# Nanobody substitutions against an iron chaperone

The target was an iron chaperone from Terrimonas ferruginea.

Target sequence: MAFTSIDAYIASCAAEHKEGLEQMRQIIRKAAPGAEEVISYAMPTFRLNDRNLIHFAANKNHIGLYPGPGVIEEFAAETTAYNGSKGSIHFPYDKALPKTLITRMVKAGIRRNEERAAKRAKK

Starting nanobody, numbered sequentially along the chain: QVQLVESGGGSVQAGGSLRLSCVASGDISKIEAIGWFRQAPGKEREGVAALLIDFDITYYADSVKGRFTVSLDNAKNTVYLQMNSLKPEDTALYYCAAGTRDSGNFDHADSFDYWGQGTQVTVSA

This is the structural model for those sequences.
Amino acid sequence: MAFTSIDAYIASCAAEHKEGLEQMRQIIRKAAPGAEEVISYAMPTFRLNDRNLIHFAANKNHIGLYPGPGVIEEFAAETTAYNGSKGSIHFPYDKALPKTLITRMVKAGIRRNEERAAKRAKK
Amino acid sequence: QVQLVESGGGSVQAGGSLRLSCVASGDISKIEAIGWFRQAPGKEREGVAALLIDFDITYYADSVKGRFTVSLDNAKNTVYLQMNSLKPEDTALYYCAAGTRDSGNFDHADSFDYWGQGTQVTVSA
Repeated sequence: MAFTSIDAYIASCAAEHKEGLEQMRQIIRKAAPGAEEVISYAMPTFRLNDRNLIHFAANKNHIGLYPGPGVIEEFAAETTAYNGSKGSIHFPYDKALPKTLITRMVKAGIRRNEERAAKRAKK
Repeated sequence: QVQLVESGGGSVQAGGSLRLSCVASGDISKIEAIGWFRQAPGKEREGVAALLIDFDITYYADSVKGRFTVSLDNAKNTVYLQMNSLKPEDTALYYCAAGTRDSGNFDHADSFDYWGQGTQVTVSA
């Protein structure tokens, strides 16, 4: 089943996970005030400049954040305490979200997104 | 504007492996997603796997999870589909597709704007 909004997505999640998911959404929203909230590839997504900026998802035991592999690499030294992959970082539900770190990662994503938009405008 | 050329298809015995390649050319800077689709005789085209390039996010159809892997070689503008533990039901014409829109699920063909010619995969019992 495909969701049409981040509200609907979070509403479908386990009650004990909703607060963390809403906190993640709000951190990203505050860091990226011009971004549009959508569902893309069945995940909560923020878009900027007609492109995906960042995704997050409710996984079984953690909130997954997908800021792009370039952002993951940029913050590798600061994220050693977290599990993840080349394109993802995992935040356990039972621990507080690191607001400042996530904000900095979102802003790094914005910089990369704006660079791509500038390249497309040049043609 | 964007051209996609598949290769790597062929015939293999059940349990075998194949690696499909999809080489992209043209105005490739606008591609946001690459998907693999397949169409078996008498069936509708179905999504197999997809990759969101900028985020290294992958999706797989349930029927291929754990057996198929999609990957990207940016230097060669090539997307691969590694197919392991192949079964006779994997027999199909496999298509590479590219999308410049981020609007749909990987199994919806209308989310993809450019299509390759297809490469045949045949798996014998």

All structures and outcomes here came from computed predictions, not from measurements of binding.

## Trial 1: S29→D, K30→R, S103→A and G104→K

The S29→D, K30→R, S103→A, G104→K variant of the binder gained predicted affinity and became the running best. In CDR3, S103 and G104 had made little contact, whereas A103 and K104 formed backbone-to-backbone hydrogen bonds with target Y41 and A42, respectively. A103 also packed against that tyrosine.

In CDR1, the backbones of D29 and I31 gained hydrogen bonds to target R51, which position 30 still only grazed. Binder E32 also bonded to the backbone of target N52. The added backbone bonds plausibly helped, but no single substitution could be credited.

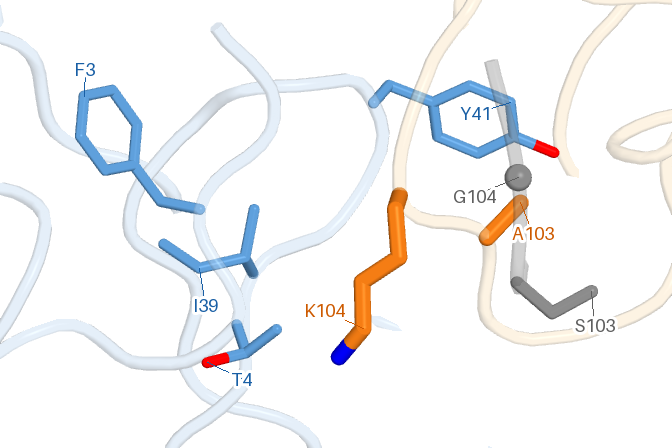
Binder G104→K and S103→A near target I39 and Y41, with old side chains gray, new ones orange and target residues blue. Each close-up shows one of several predicted models, with close polar atoms joined by dashes; the description keeps to bonds found in a majority of the models.

## Trial 2: L52→F

Following L52→F, the target was predicted to be bound far worse than by the running best. In CDR2, L52 had rested against target Y41, but the variant could not be placed reliably on the target. The larger, rigid ring may have crowded a space that suited leucine, which was retained.

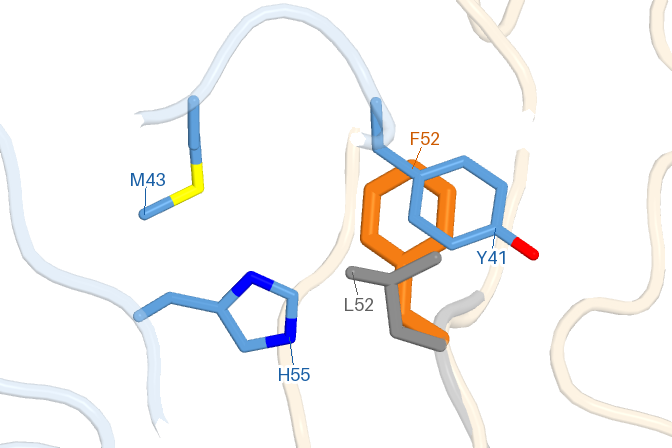
Binder L52→F beside target Y41, M43 and H55.

## Trial 3: N105→Y

Incorporating N105→Y boosted predicted affinity, and the substitution was carried forward. This CDR3 asparagine had only brushed target A2, Y41 and A42, while tyrosine packed against A2. The added contact near the target's N-terminus may have helped in this version of the binder.

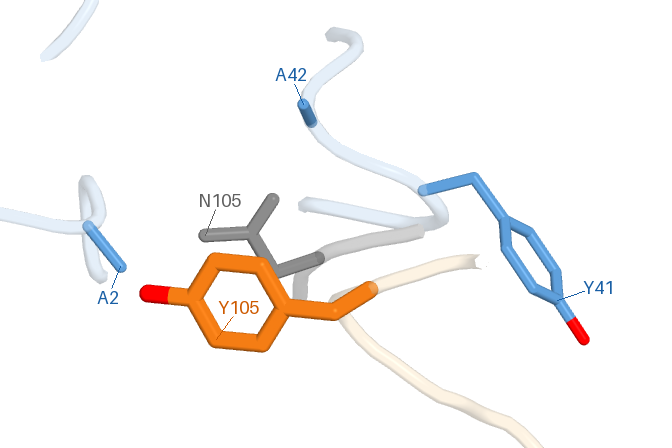
Binder N105→Y with target A2, Y41 and A42.

## Trial 4: K104→V

K104→V was a large predicted regression from the running best and was dropped. Binder K104 had paired its backbone with those of target Y41 and A42; with valine, no dependable binding arrangement emerged. Because valine branches close to the main chain, it may have disfavored the loop shape those hydrogen bonds required.

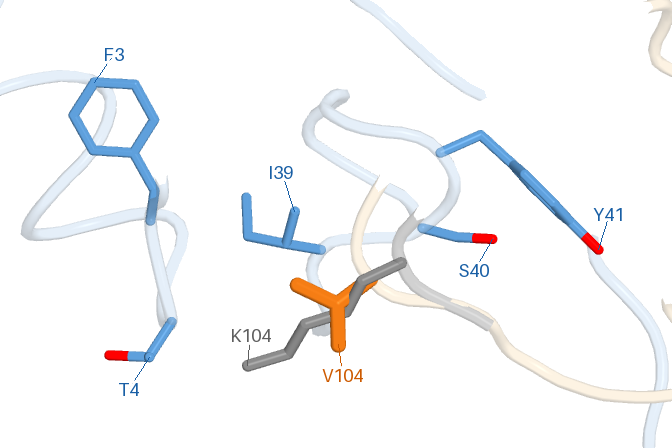
Binder K104→V near target F3, T4, I39, S40 and Y41.

## Trial 5: F106→W

Against the target, the F106→W variant performed better in the predictions than the running best and replaced it. Both rings at this CDR3 position merely skimmed target Y41. Elsewhere, binder I57 gained packing against target H55, and binder D102 lost its hydrogen bond to target S40. The tryptophan's own contacts did not explain the gain.

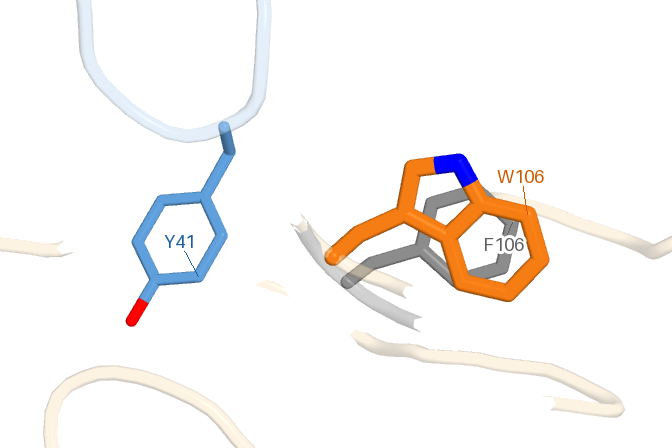
Binder F106→W beside target Y41.

## Trial 6: D29→H, I31→Y, E32→R and Y105→H

With D29→H, I31→Y, E32→R and Y105→H, the binder was predicted to hold the target less firmly, so none was kept. Binder positions 29 and 31 lost their backbone hydrogen bonds to target R51, while H105 preserved the packing against target A2.

Binder E32 had formed a salt bridge with target R47, but arginine put a positive charge near both R47 and R51 of the target. Repulsion was a likely contributor, although the trial did not separate the four substitutions.

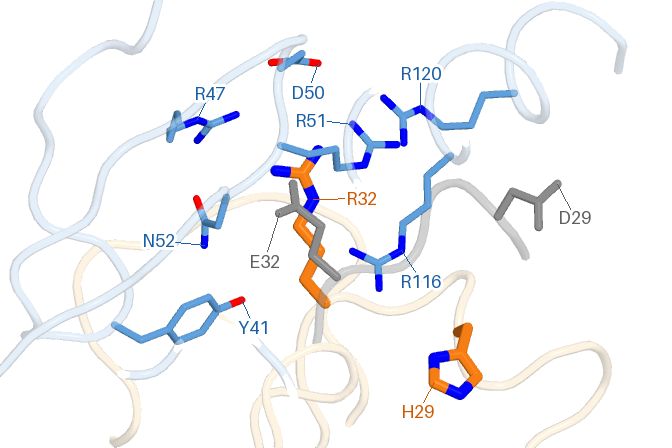
Binder E32→R and D29→H near target R47, R51, N52 and R116.

## Trial 7: Y105→G

The Y105→G variant lost predicted affinity and was set aside. Packing against target A2 gave way to a glancing contact with target Y41. Binder R101 gained a salt bridge to target E36 but also approached the like-charged R47, and binder D54 lost its bridge to target R116. Glycine's flexibility may have let CDR3 rearrange, disturbing contacts beyond the loop.

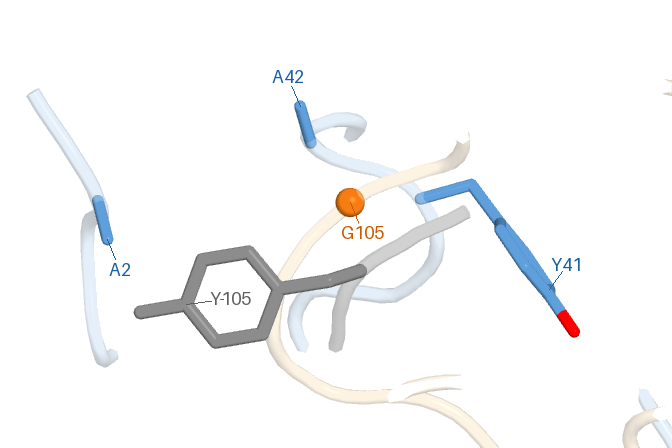
Binder Y105→G with target A2, Y41 and A42.

## Trial 8: A33→V

Following A33→V, the target was predicted to be bound better than by the running best, and valine was adopted. Both side chains at this CDR1 position lay against target Y41, but the slightly larger valine probably filled the space more snugly.

Binder D102 also gained hydrogen bonds to target S40 and N52 and a salt bridge to target R47. These gains apparently outweighed the loss of binder E32's bond to target N52 and of binder I57's packing against target M43 and H55.

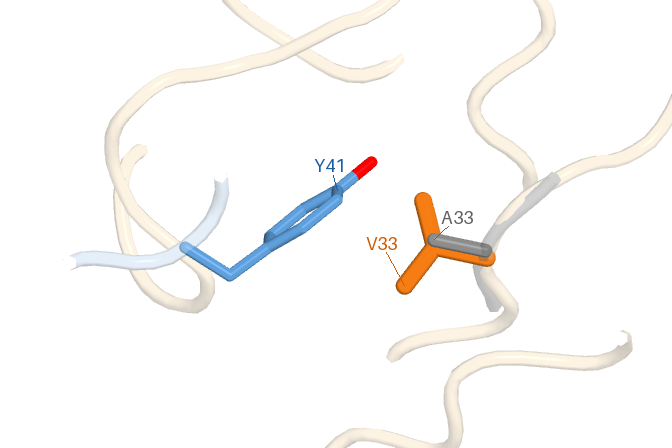
Binder A33→V beside target Y41.

## Trial 9: V33→I

Incorporating V33→I reduced predicted affinity, so valine stayed. Isoleucine still met target Y41, and some contacts lost in the previous trial returned. However, binder D102 lost its bond to target N52, and binder D56 and Y105 lost packing against target P69 and M1, respectively. One extra carbon may have been enough to alter how the binder sat.

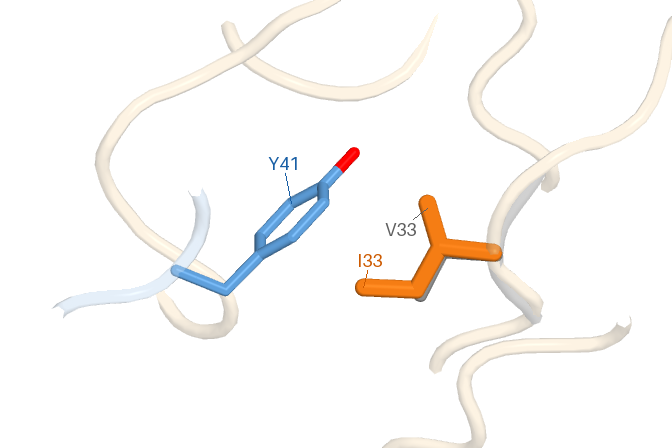
Binder V33→I beside target Y41.

## Trial 10: L52→M

L52→M was a predicted regression from the running best and was not kept. Methionine maintained leucine's packing against target Y41 and also reached target H55. Yet binder D102 lost its hydrogen bonds and salt bridge with target S40, N52 and R47. The added packing seemed a poor exchange for that polar network.

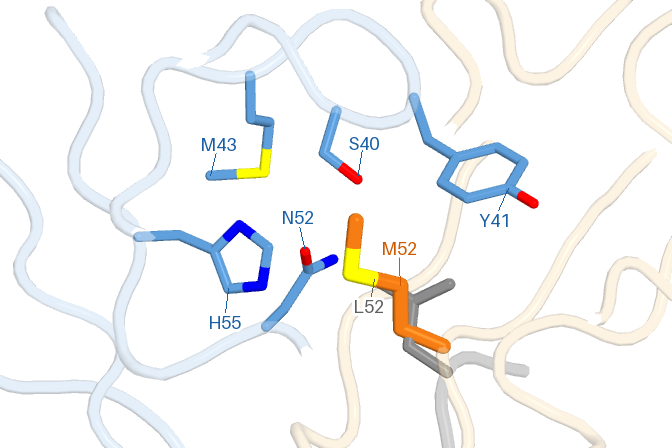
Binder L52→M with target S40, Y41, N52 and H55.

## Trial 11: F55→L

Against the target, the F55→L variant was predicted to perform far worse than the running best and was discarded. In CDR2, F55 had lain across target N52, L53, I54, H55 and P67, whereas leucine packed only against target H55 and Y66. The binder shifted, and its D29 and I31 lost their backbone bonds to target R51. The broad, flat ring probably helped fix the orientation of the whole nanobody.

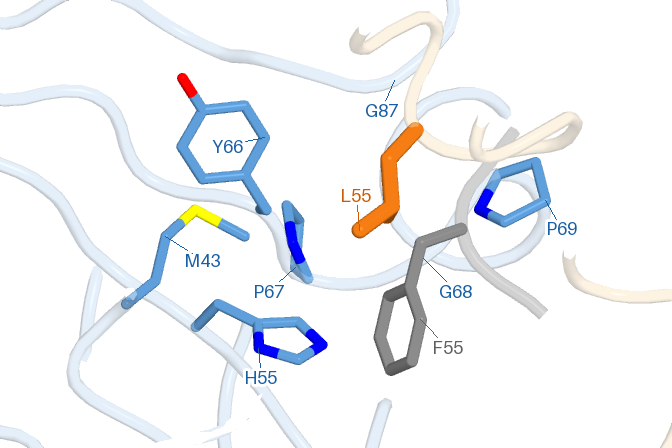
Binder F55→L near target H55, Y66 and P67.

## Trial 12: R30→K, V33→I, F55→P and D102→G

With R30→K, V33→I, F55→P and D102→G, the modelled binder held the target far less firmly, and the running best stood. No reliable complex was obtained. The set removed both the F55 ring and the D102 carboxylate that had engaged target S40, R47 and N52. Either loss could have mattered, and V33→I had already been unfavorable alone, so the damage could not be apportioned.

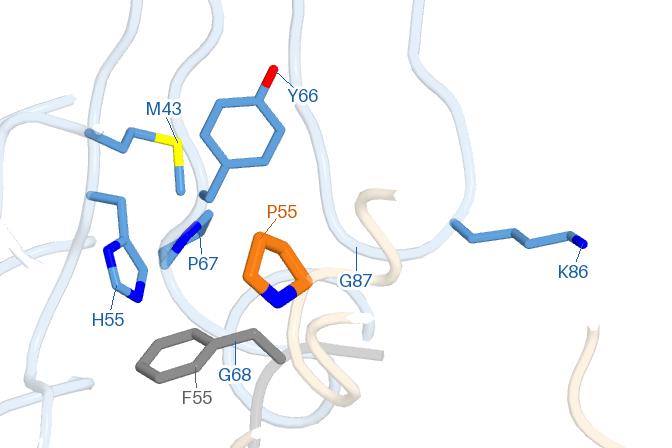
Binder F55→P near target H55, Y66 and P67.

## Trial 13: E32→G

The E32→G variant suffered a large loss of predicted affinity and was rejected. Binder E32 had formed a salt bridge with target R47 and leaned against target R51; with glycine, the binder's placement became uncertain. Together with the earlier set containing E32→R, this suggested that the basic patch favored an acidic partner, although glycine might also have loosened CDR1.

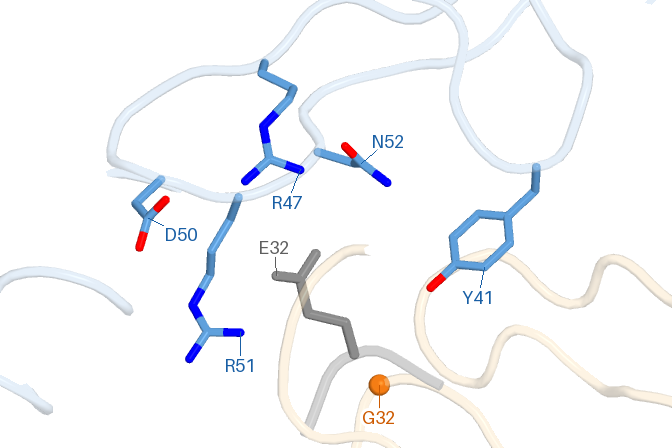
Binder E32→G with target R47, R51 and N52.

## Trial 14: Y105→N

Following Y105→N, the target was predicted to be bound about as well as by the running best, which kept its tyrosine. The reversion gave up packing against target M1 and A2 and a hydrogen bond to the A2 backbone, leaving only faint contact with target Y41. The contacts did not explain this tolerance. Tyrosine's earlier advantage may have faded once F106→W and A33→V were present.

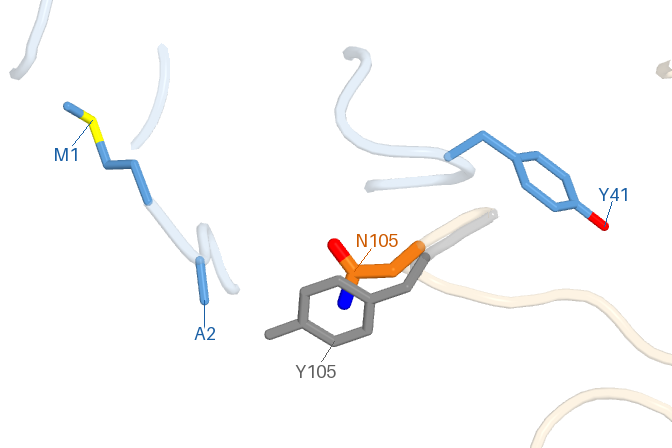
Binder Y105→N with target M1, A2 and Y41.

## Trial 15: D29→L

Incorporating D29→L left predicted affinity essentially unaltered, and aspartate remained. Leucine traded a salt bridge with target K123 for packing against target K119, while the backbone hydrogen bond to target R51 survived. Either that backbone bond mattered more than the charge, or the new packing compensated.

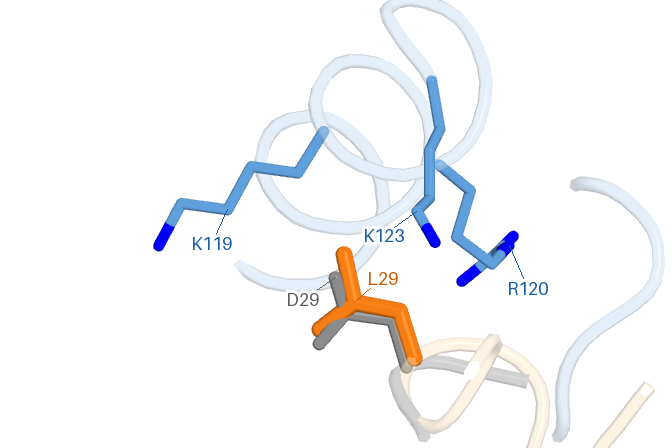
Binder D29→L near target K119, R120 and K123.

## Trial 16: Y105→M

Y105→M brought no clear predicted change from the running best and was not adopted. Methionine lost tyrosine's contact with target M1 and its hydrogen bond, but packed against target A2 and A42. Binder D56 also lost packing against target P69. A flexible nonpolar chain seemed adequate beside the two alanines.

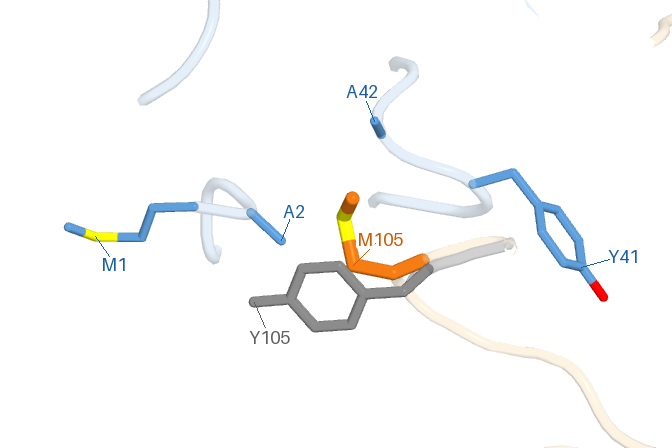
Binder Y105→M with target M1, A2 and A42.

## Trial 17: Y105→L

Against the target, the Y105→L variant was predicted to perform on par with the running best, which stayed in place. Of tyrosine's contacts, leucine retained only the packing against target A2. This further suggested that neither the aromatic ring nor its hydroxyl was essential.

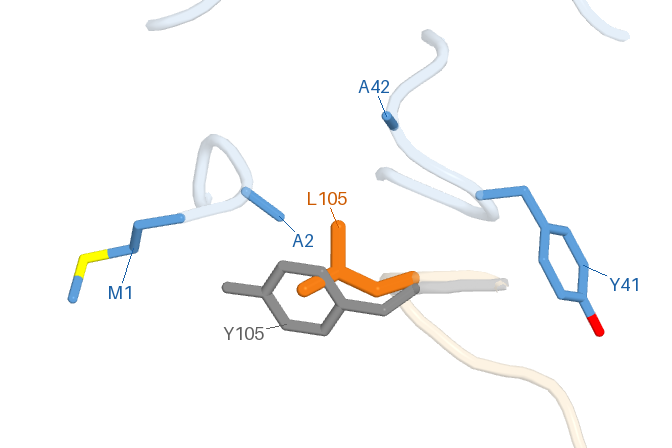
Binder Y105→L with target M1, A2 and A42.

## Trial 18: V33→L

With V33→L, the binder was predicted to hold the target less firmly, and valine was retained. Packing against target Y41 persisted. Binder E32 regained its bond to target N52 and binder K104 reached target A2, while binder Y105 lost target M1. These exchanges offered no clear explanation, but leucine, like isoleucine, may have been too bulky here.

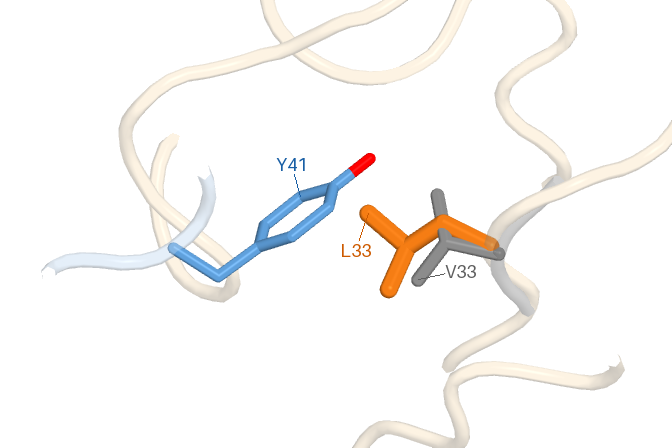
Binder V33→L beside target Y41.

## The final design

The overall best was the design from trial 8, whose predicted binding was far better than that of the starting nanobody. It carried S29→D, K30→R, A33→V, S103→A, G104→K, N105→Y and F106→W, and its interface was modelled with confidence.

Final sequence: QVQLVESGGGSVQAGGSLRLSCVASGDIDRIEVIGWFRQAPGKEREGVAALLIDFDITYYADSVKGRFTVSLDNAKNTVYLQMNSLKPEDTALYYCAAGTRDAKYWDHADSFDYWGQGTQVTVSA

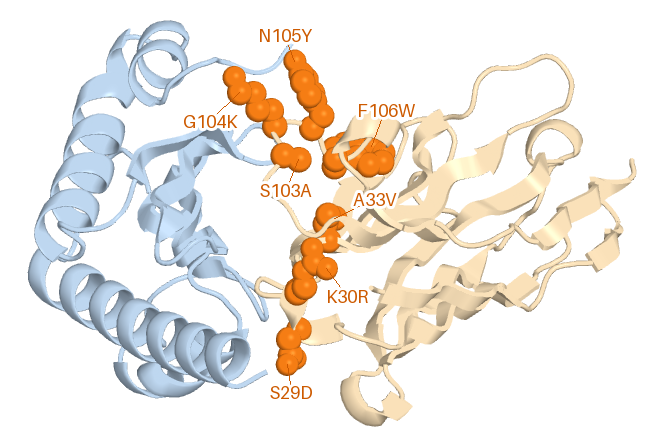
The final complex, with the target pale blue, the binder pale orange and side chains that differ from the start as orange spheres.

## What this target wanted from a binder

The predictions favored closely fitted nonpolar side chains around target Y41, particularly valine at binder position 33 and leucine at 52, with binder Y59 and A103 packing there too. They also favored an aromatic ring at 55, spanning target N52 through H55 and P67.

Acidic binder residues suited the target's basic surface. E32 and D102 paired with target R47, with the more direct evidence for E32. Binder D54 paired with target R51 and R116, and binder D56 with target K86, though neither aspartate was varied. The favored designs also made backbone hydrogen bonds from binder positions 29 and 31 to target R51, and from 103 and 104 to target Y41 and A42.

In the final binder, position 29 tolerated leucine, and 105 accepted asparagine, methionine or leucine. The predictions argued against removing the acid at 32, going larger than valine at 33, placing phenylalanine or methionine at 52, giving up the aromatic ring at 55, and introducing valine at 104 or glycine at 105.